# Editing an antibody Fv against MqsR

The target is the mRNA interferase toxin MqsR from Escherichia coli.

Target sequence: MEKRTPHTRLSQVKKLVNAGQVRTTRSALLNADELGLDFDGMCNVIIGLSESDFYKSMTTYSDHTIWQDVYRPRLVTGQVYLKITVIHDVLIVSFKEK

Starting Fv, numbered sequentially along each chain: VH: EVQLVQSGAEVKKPGESLKISCKGSGYDFTDYVDGWVRQMPGKGLEWMGMIFPGENETRYSPSFQGQVTISADKSITTAYLQWSSLKASDTAMYYCAREPVFVEDGEIEPWGQGTLVTVSS VL: DIVMTQTPLSSPVTLGQPASISCRSSQSLYNYGNIYLLSWLQQRPGQPPRLLIYKSSNRASGVPDRFSGSGAGTDFTLKISRVEAEDVGVYYCMQTVSVPYTFGGGTKVEIK

The predicted pose of the binder on its target:
Amino acid sequence: MEKRTPHTRLSQVKKLVNAGQVRTTRSALLNADELGLDFDGMCNVIIGLSESDFYKSMTTYSDHTIWQDVYRPRLVTGQVYLKITVIHDVLIVSFKEK
Amino acid sequence: EVQLVQSGAEVKKPGESLKISCKGSGYDFTDYVDGWVRQMPGKGLEWMGMIFPGENETRYSPSFQGQVTISADKSITTAYLQWSSLKASDTAMYYCAREPVFVEDGEIEPWGQGTLVTVSS
Amino acid sequence: DIVMTQTPLSSPVTLGQPASISCRSSQSLYNYGNIYLLSWLQQRPGQPPRLLIYKSSNRASGVPDRFSGSGAGTDFTLKISRVEAEDVGVYYCMQTVSVPYTFGGGTKVEIK
């Protein structure tokens, strides 16, 4: 399922990230490294998001109760496809060049 | 119990193809990444690449890019390392190892028992 | 590529005495929250590698407490407080910060 509004308010996402309540998949971490970003850099990208960076929200295929918010921020290296989910903390599911 | 079981030793000639396997059991295969490591006789460990079976996404060491193919079959929880044309310099022990998809869930364990590949003319 | 430099190459040790193995990386292995993606592996003769220490200082399940890891940034140490006969083998450090993953050259621990 898809929708055009964030499942988790961006202000809440940033609050969790600033509190250190954020983790990543290995794939996202390695993709970010190819763009010259470490984990702190990935977190800084999230902190720098604006509402206009939001693209869509979608459920996972395996569990329609789990929503994933997709942002497409433009970095100096190019546009990034950033997919996150929020359960208790922010989970960076995807972080890749668009 | 979690296990990685590799296919048996191989003796090959230069120019022949080969596909060796790493079968995982006792865990959800798509929650983990399967990696391959080479150990040449009397030498250290060299990372070759990895596969994310859930996405069928591979990453290769630059030293092995284009030299081998890493693949997986989720239906039988098996990862593969494959050569289209073996060289004598491919003589080595090959290990598979898994690591979790999420960084905080652990590290690279367990390791398979190894597959010895001998390529001689 | 992150270069991993291990010293010493060989560590002959009397049974019951300590051993110390150093690993230096060409770049910081920092992740987040003071976590370093540095592992220590043990390879006993004729066996596959075995995880001993992950994230620089955490012992893997079933690893005796005589093994300890420490370090930060680019400098890491594996210590064996009292070497036992079963500790003979080659020890490797490994980074998982960046592709390609890279290993140190190995340190052979042996009983003299």

All structures and effects here come from a prediction model, so real binding may differ.

## Step 1: heavy-chain E99W

With E99W, the binder was predicted to hold the target more tightly. Glu99 in CDR-H3 had formed a salt bridge with target Arg26. Tryptophan gave that up but still lay against the arginine, a pairing that can suit an aromatic ring. Heavy-chain Gly106 gained a backbone hydrogen bond to the same arginine, and the hydrogen bond to target Ser27 passed from heavy-chain Glu57 to Glu55. This variant became the reference, the design on which further edits were made.

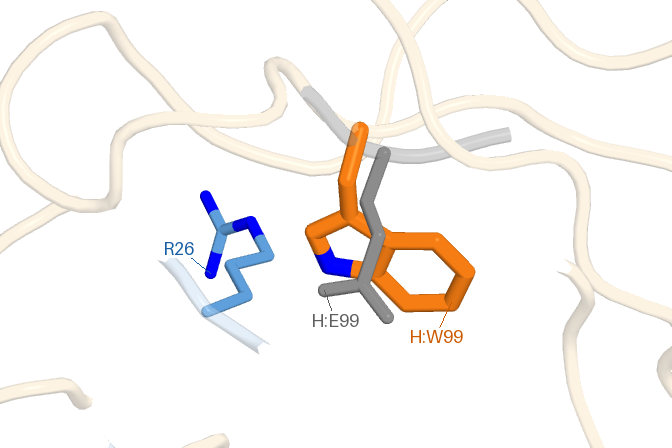
Heavy-chain E99W beside target Arg26, with the old side chain gray, the new one orange and the target blue. Dashes in these pictures mark polar contacts in a single prediction; the description keeps to bonds found in a majority of the models.

## Step 2: heavy-chain M50Y/F102H

The M50Y/F102H variant was expected to bind far worse. Met50 in CDR-H2 had only grazed target Leu30, while Phe102 in CDR-H3 had covered target Thr24, Thr25 and Leu91. The complex could no longer be placed reliably, so contacts could not explain the drop or separate the edits. Neither was kept.

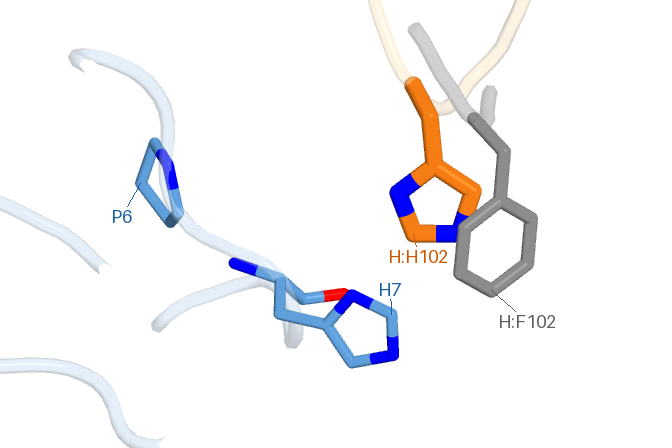
Heavy-chain F102H, with the old binder laid onto the new pose and target Pro6 and His7 drawn.

## Step 3: heavy-chain V101Y

In mutant V101Y, predicted binding was greatly diminished. Val101 had rested on target Thr25 and hydrogen-bonded to target Arg26, backbone to backbone. A bulky ring may not fit beside that pairing, though the new pose was too uncertain to tell. The reference stood.

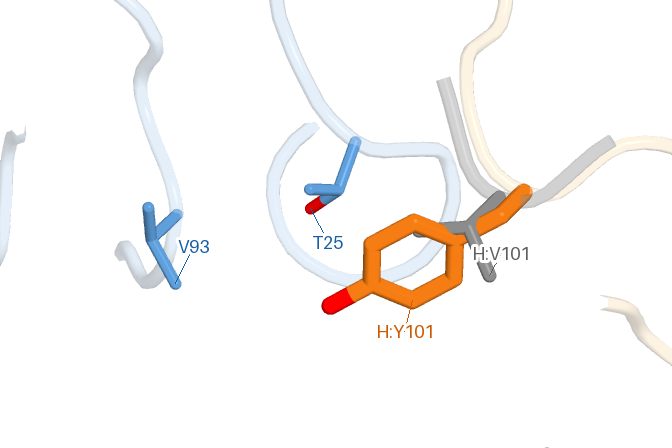
Heavy-chain V101Y with target Thr25 and Val93.

## Step 4: heavy-chain W99E/V101L, light-chain N31F

With W99E/V101L and N31F, the modelled binder appeared to bind more tightly. Heavy-chain Glu99 restored the salt bridge to target Arg26, and Leu101 kept valine's contacts. In CDR-L1, Asn31 had hardly reached the target, whereas Phe31 settled against target Thr24, Leu29 and Phe39, a largely hydrophobic patch suited to a ring.

Light-chain Tyr32 also reached target Val22, while light-chain Tyr30 lost its hydrogen bond to target Asp40. Backbone bonding to target Arg26 shifted from heavy-chain Pro100 and Gly106 to light-chain Thr96. The added packing plausibly helped, but no edit was isolated. All three entered the reference.

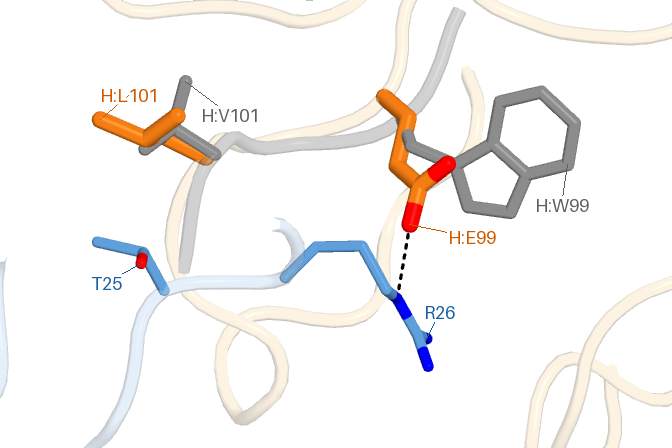
Heavy-chain W99E/V101L with target Thr25 and Arg26.

## Step 5: heavy-chain F52E/V103N

The F52E/V103N variant bound far worse in the prediction. Phe52 in CDR-H2 had leaned on target Arg26, Ser27 and Leu30. Val103 had paired its backbone with target Thr24 while nestling among that residue, Arg26 and Leu29. Making both side chains polar may have cost this packing, but no trustworthy pose emerged to show it. Both edits were dropped.

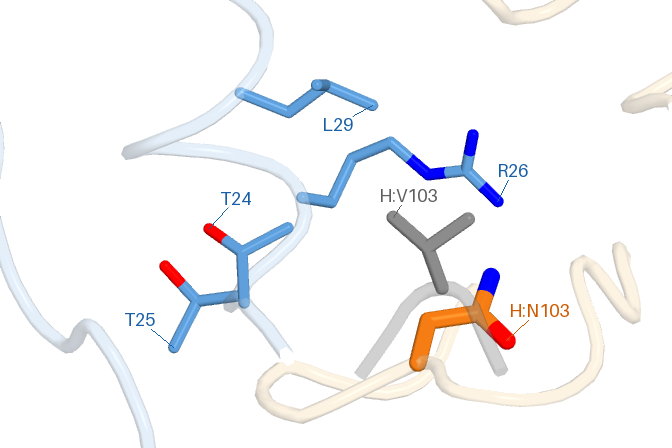
Heavy-chain V103N with target Thr24, Thr25, Arg26 and Leu29.

## Step 6: heavy-chain F102I, light-chain V97I

In the mutant carrying F102I and V97I, computed binding was enhanced. Heavy-chain Ile102 stayed against target Arg23 and Leu91 but gave up the ring's contacts with Thr24 and Thr25. Light-chain position 97 in CDR-L3 remained peripheral, brushing target Leu29 and Leu30 instead of Arg26. Contacts were also lost elsewhere, including the hydrogen bond from heavy-chain Glu55 to target Ser27, so the gain had no clear structural explanation. Both edits joined the reference.

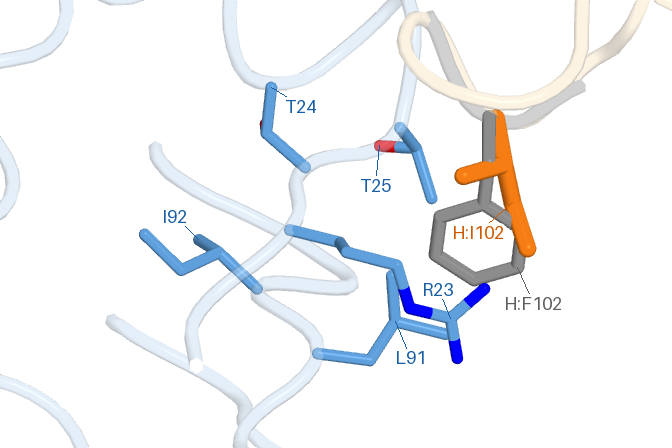
Heavy-chain F102I with target Arg23, Thr24, Thr25, Leu91 and Ile92.

## Step 7: heavy-chain V103D

With V103D, the binder was predicted to bind far less tightly. Asp103 kept the backbone bond to target Thr24 and added a salt bridge to Arg26, but lost valine's packing against target Thr24 and Leu29. The salt bridge to target Arg23 moved from heavy-chain Asp105 to Glu104. Probably the new charge pair could not repay the cost of putting a carboxylate where a nonpolar group had fitted. Valine stayed.

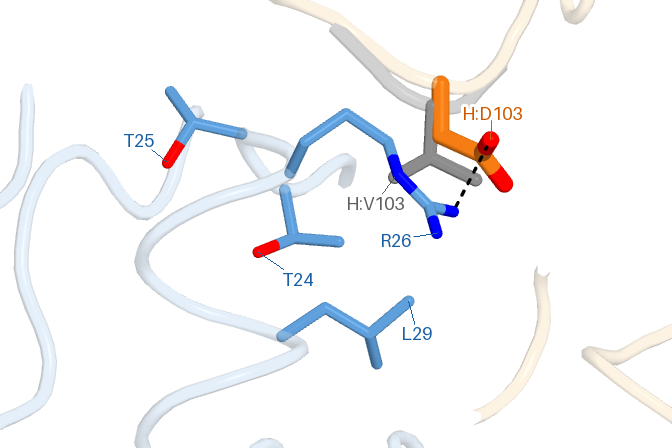
Heavy-chain V103D with target Thr24, Thr25, Arg26 and Leu29.

## Step 8: heavy-chain E104L, light-chain V99L

The variant with E104L and V99L was expected to bind about as well as the reference. Heavy-chain Glu104 had touched target Arg23 and hydrogen-bonded to the Thr24 backbone, while leucine found no lasting partner. Light-chain Leu99 sat on target Leu30 as valine had. The glutamate's contacts therefore looked dispensable. Neither edit was carried forward.

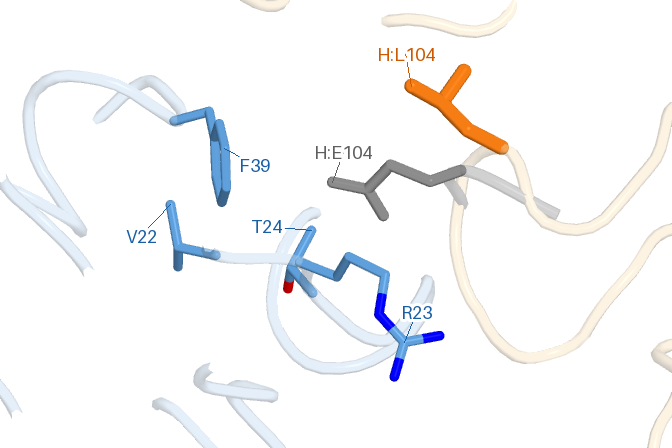
Heavy-chain E104L with target Val22, Arg23, Thr24 and Phe39.

## Step 9: heavy-chain E104D

In mutant E104D, predicted binding was preserved. The shorter acid lost glutamate's contacts with target Arg23 and Thr24. As a lone edit, it gave cleaner evidence that they contributed little. The reference was unchanged.

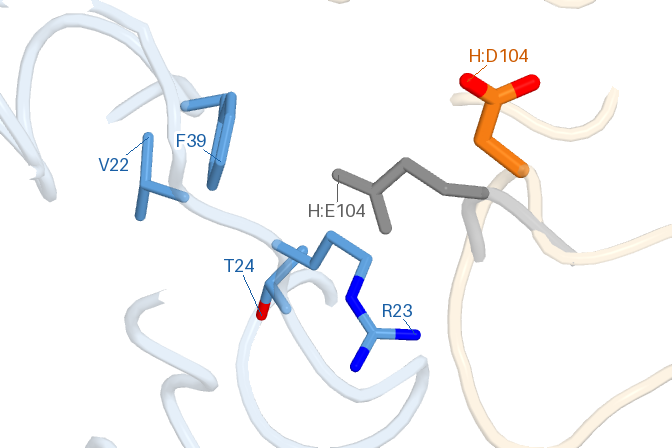
Heavy-chain E104D with target Val22, Arg23, Thr24 and Phe39.

## Step 10: heavy-chain L101Q, light-chain Y32H

With L101Q and Y32H, the modelled binder appeared to bind about as tightly. Heavy-chain Gln101 lost the packing against target Thr25 but retained the backbone bond to Arg26, suggesting that the main chain mattered more here. Light-chain His32 remained against target Phe39 and added a hydrogen bond to Asp40. The effects may have been small or may have cancelled, and the edits were set aside.

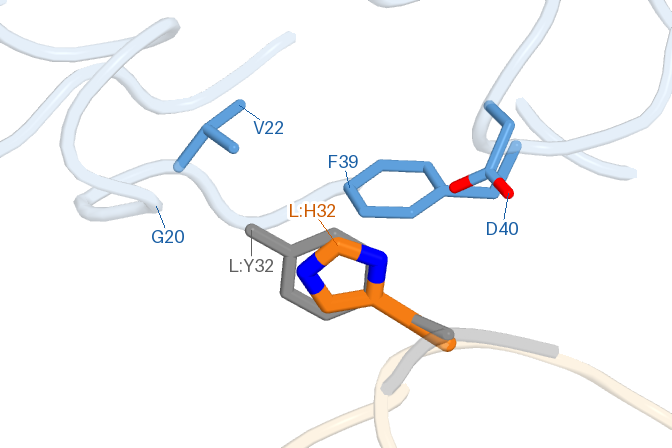
Light-chain Y32H with target Gly20, Val22, Phe39 and Asp40.

## Step 11: heavy-chain I102E/D105E, light-chain Y32S

The variant with I102E/D105E and Y32S bound about equally in the prediction. Heavy-chain Glu102 exchanged packing against target Arg23 and Leu91 for a salt bridge to Arg23, while heavy-chain Glu105 lost the bridge that aspartate had made there. One acid may simply have stood in for another. Light-chain Ser32, though much smaller than tyrosine, still touched target Phe39. The reference stood.

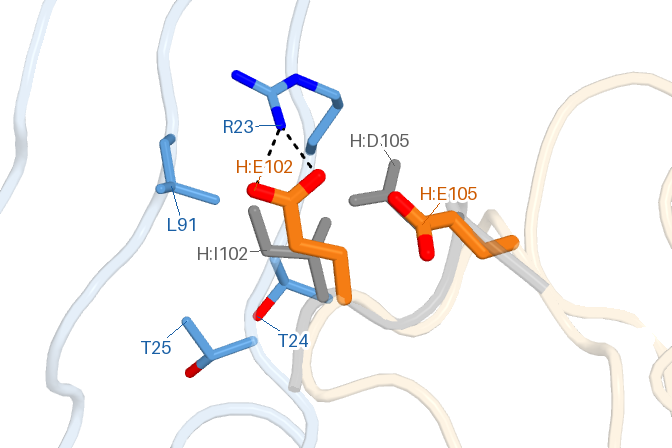
Heavy-chain I102E/D105E with target Arg23, Thr24, Thr25 and Leu91.

## Step 12: heavy-chain V103Q

In mutant V103Q, computed binding was sharply diminished. Gln103 held the backbone bond to target Thr24 and hydrogen-bonded to Arg26, but valine's packing disappeared, and heavy-chain Phe52 came away from target Arg26. Since a neutral amide also fared badly, charge alone seemed not to be the problem: this site probably preferred a compact nonpolar group. The edit was discarded.

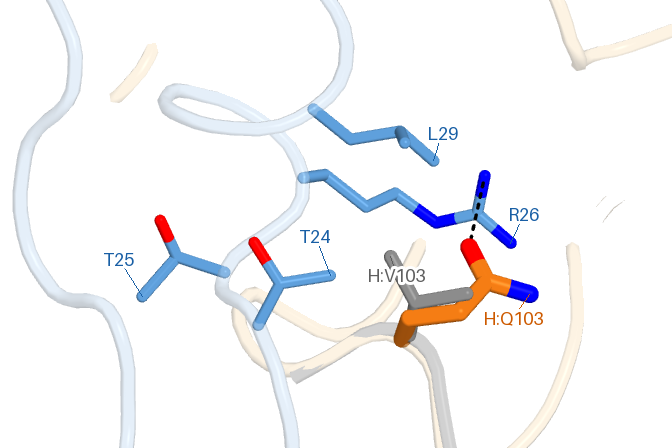
Heavy-chain V103Q with target Thr24, Thr25, Arg26 and Leu29.

## Step 13: heavy-chain F52L/I102N

With F52L/I102N, the binder was predicted to bind less tightly. Leu52 still met target Arg26 and Ser27, but Asn102 only skimmed the surface around target Arg23 and Leu91. Heavy-chain Glu104 and Asp105 also let go of that arginine. Unlike in step 11, no replacement salt bridge appeared, which may explain the decline, although losing the ring at 52 could also have mattered. Neither edit was kept.

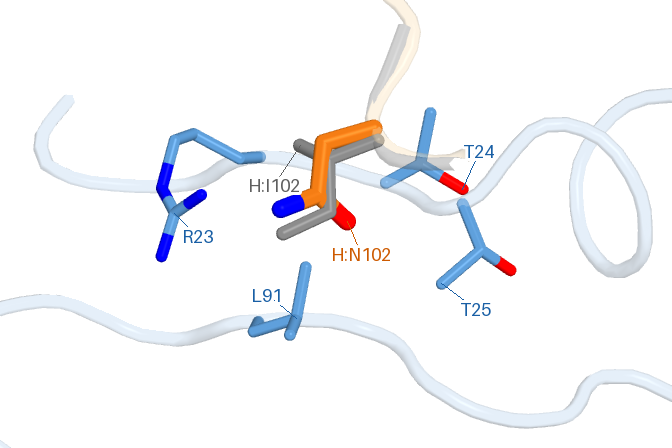
Heavy-chain I102N with target Arg23, Thr24, Thr25 and Leu91.

## Step 14: heavy-chain P100G/L101Q, light-chain Y32H

The variant with P100G/L101Q and Y32H was expected to bind about equally. This repeated step 10 with glycine replacing heavy-chain Pro100, whose faint contact with target Arg26 vanished. Heavy-chain Gln101 again kept its backbone bond, and light-chain His32 touched target Phe39, now without bonding to Asp40. Proline's rigidity seemed unnecessary in this setting. The reference stayed as it was.

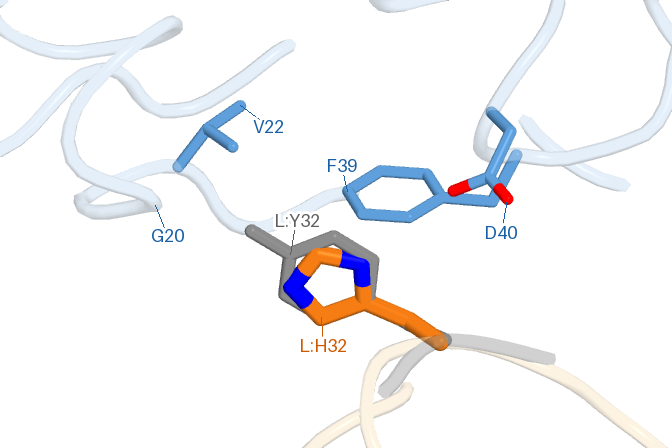
Light-chain Y32H with target Gly20, Val22, Phe39 and Asp40.

## Step 15: heavy-chain V33I/E104L

In mutant V33I/E104L, predicted binding was enhanced. Val33 in CDR-H1 had made no stable contact, but the slightly longer isoleucine reached target Arg26. Leu104 again gave up glutamate's contacts. Elsewhere, heavy-chain Arg59 regained packing against target Leu30, and light-chain Ser98 lost its hydrogen bond to target Asp33. The new packing at 33 is a plausible explanation, given the indifference at 104 in steps 8 and 9, but V33I was never tried alone. Both edits entered the reference.

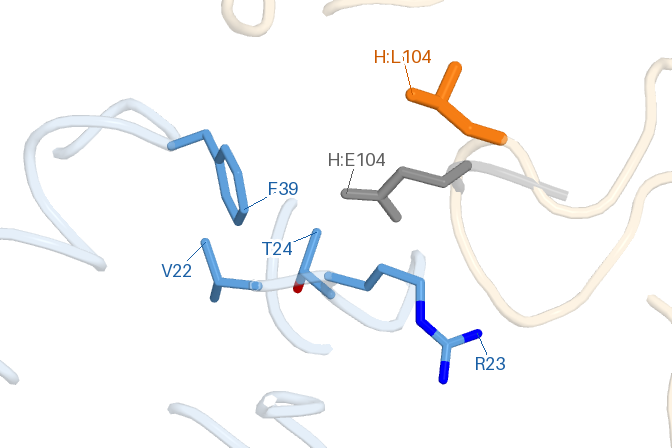
Heavy-chain E104L with target Val22, Arg23, Thr24 and Phe39.

## The resulting design

The step 15 design was the best overall, with far better predicted binding than the start and a confidently modelled interface. It carried heavy-chain V33I/V101L/F102I/E104L and light-chain N31F/V97I.

Final sequence: VH: EVQLVQSGAEVKKPGESLKISCKGSGYDFTDYIDGWVRQMPGKGLEWMGMIFPGENETRYSPSFQGQVTISADKSITTAYLQWSSLKASDTAMYYCAREPLIVLDGEIEPWGQGTLVTVSS VL: DIVMTQTPLSSPVTLGQPASISCRSSQSLYFYGNIYLLSWLQQRPGQPPRLLIYKSSNRASGVPDRFSGSGAGTDFTLKISRVEAEDVGVYYCMQTISVPYTFGGGTKVEIK

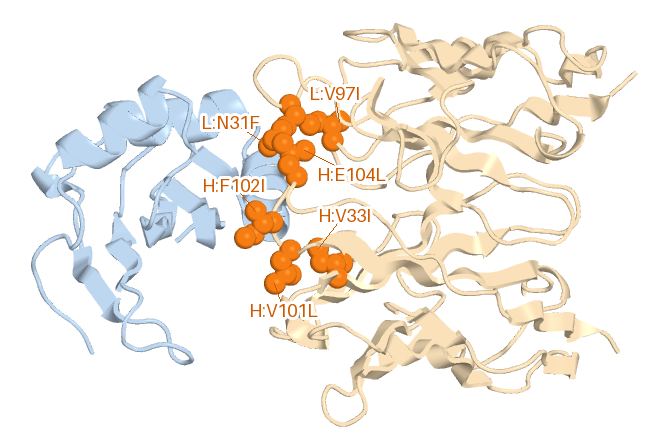
The whole final complex, with the target pale blue, the binder pale orange and side chains that differ from the start as orange spheres.

## What MqsR wants from a binder

The predictions favor a CDR-H3 that pairs backbone to backbone with the target, heavy-chain 101 with target Arg26 and heavy-chain 103 with target Thr24. Position 103 did best with compact, nonpolar valine, while 101 accepted valine, leucine or glutamine.

They also favor surrounding target Arg26, here with packing from heavy-chain Ile33, Phe52 and Val103 and light-chain Tyr101. Heavy-chain Glu99 supplied a salt bridge, although tryptophan did better in the only direct comparison. Around this core, the best design placed light-chain Phe31 on target Leu29 and Phe39, light-chain Val99 on target Leu30, and heavy-chain Arg59 by target Asn31 and Glu34. Target Arg23 seemed to benefit from an acid at heavy-chain 105 or 102, while heavy-chain 100 and 104 and light-chain 32 tolerated change.

On the heavy chain, the predictions argue against polar residues at 103, even ones that add a hydrogen bond or salt bridge, and against tyrosine at 101. They also disfavor M50Y/F102H, F52E/V103N and F52L/I102N as pairs, with each edit's share unresolved.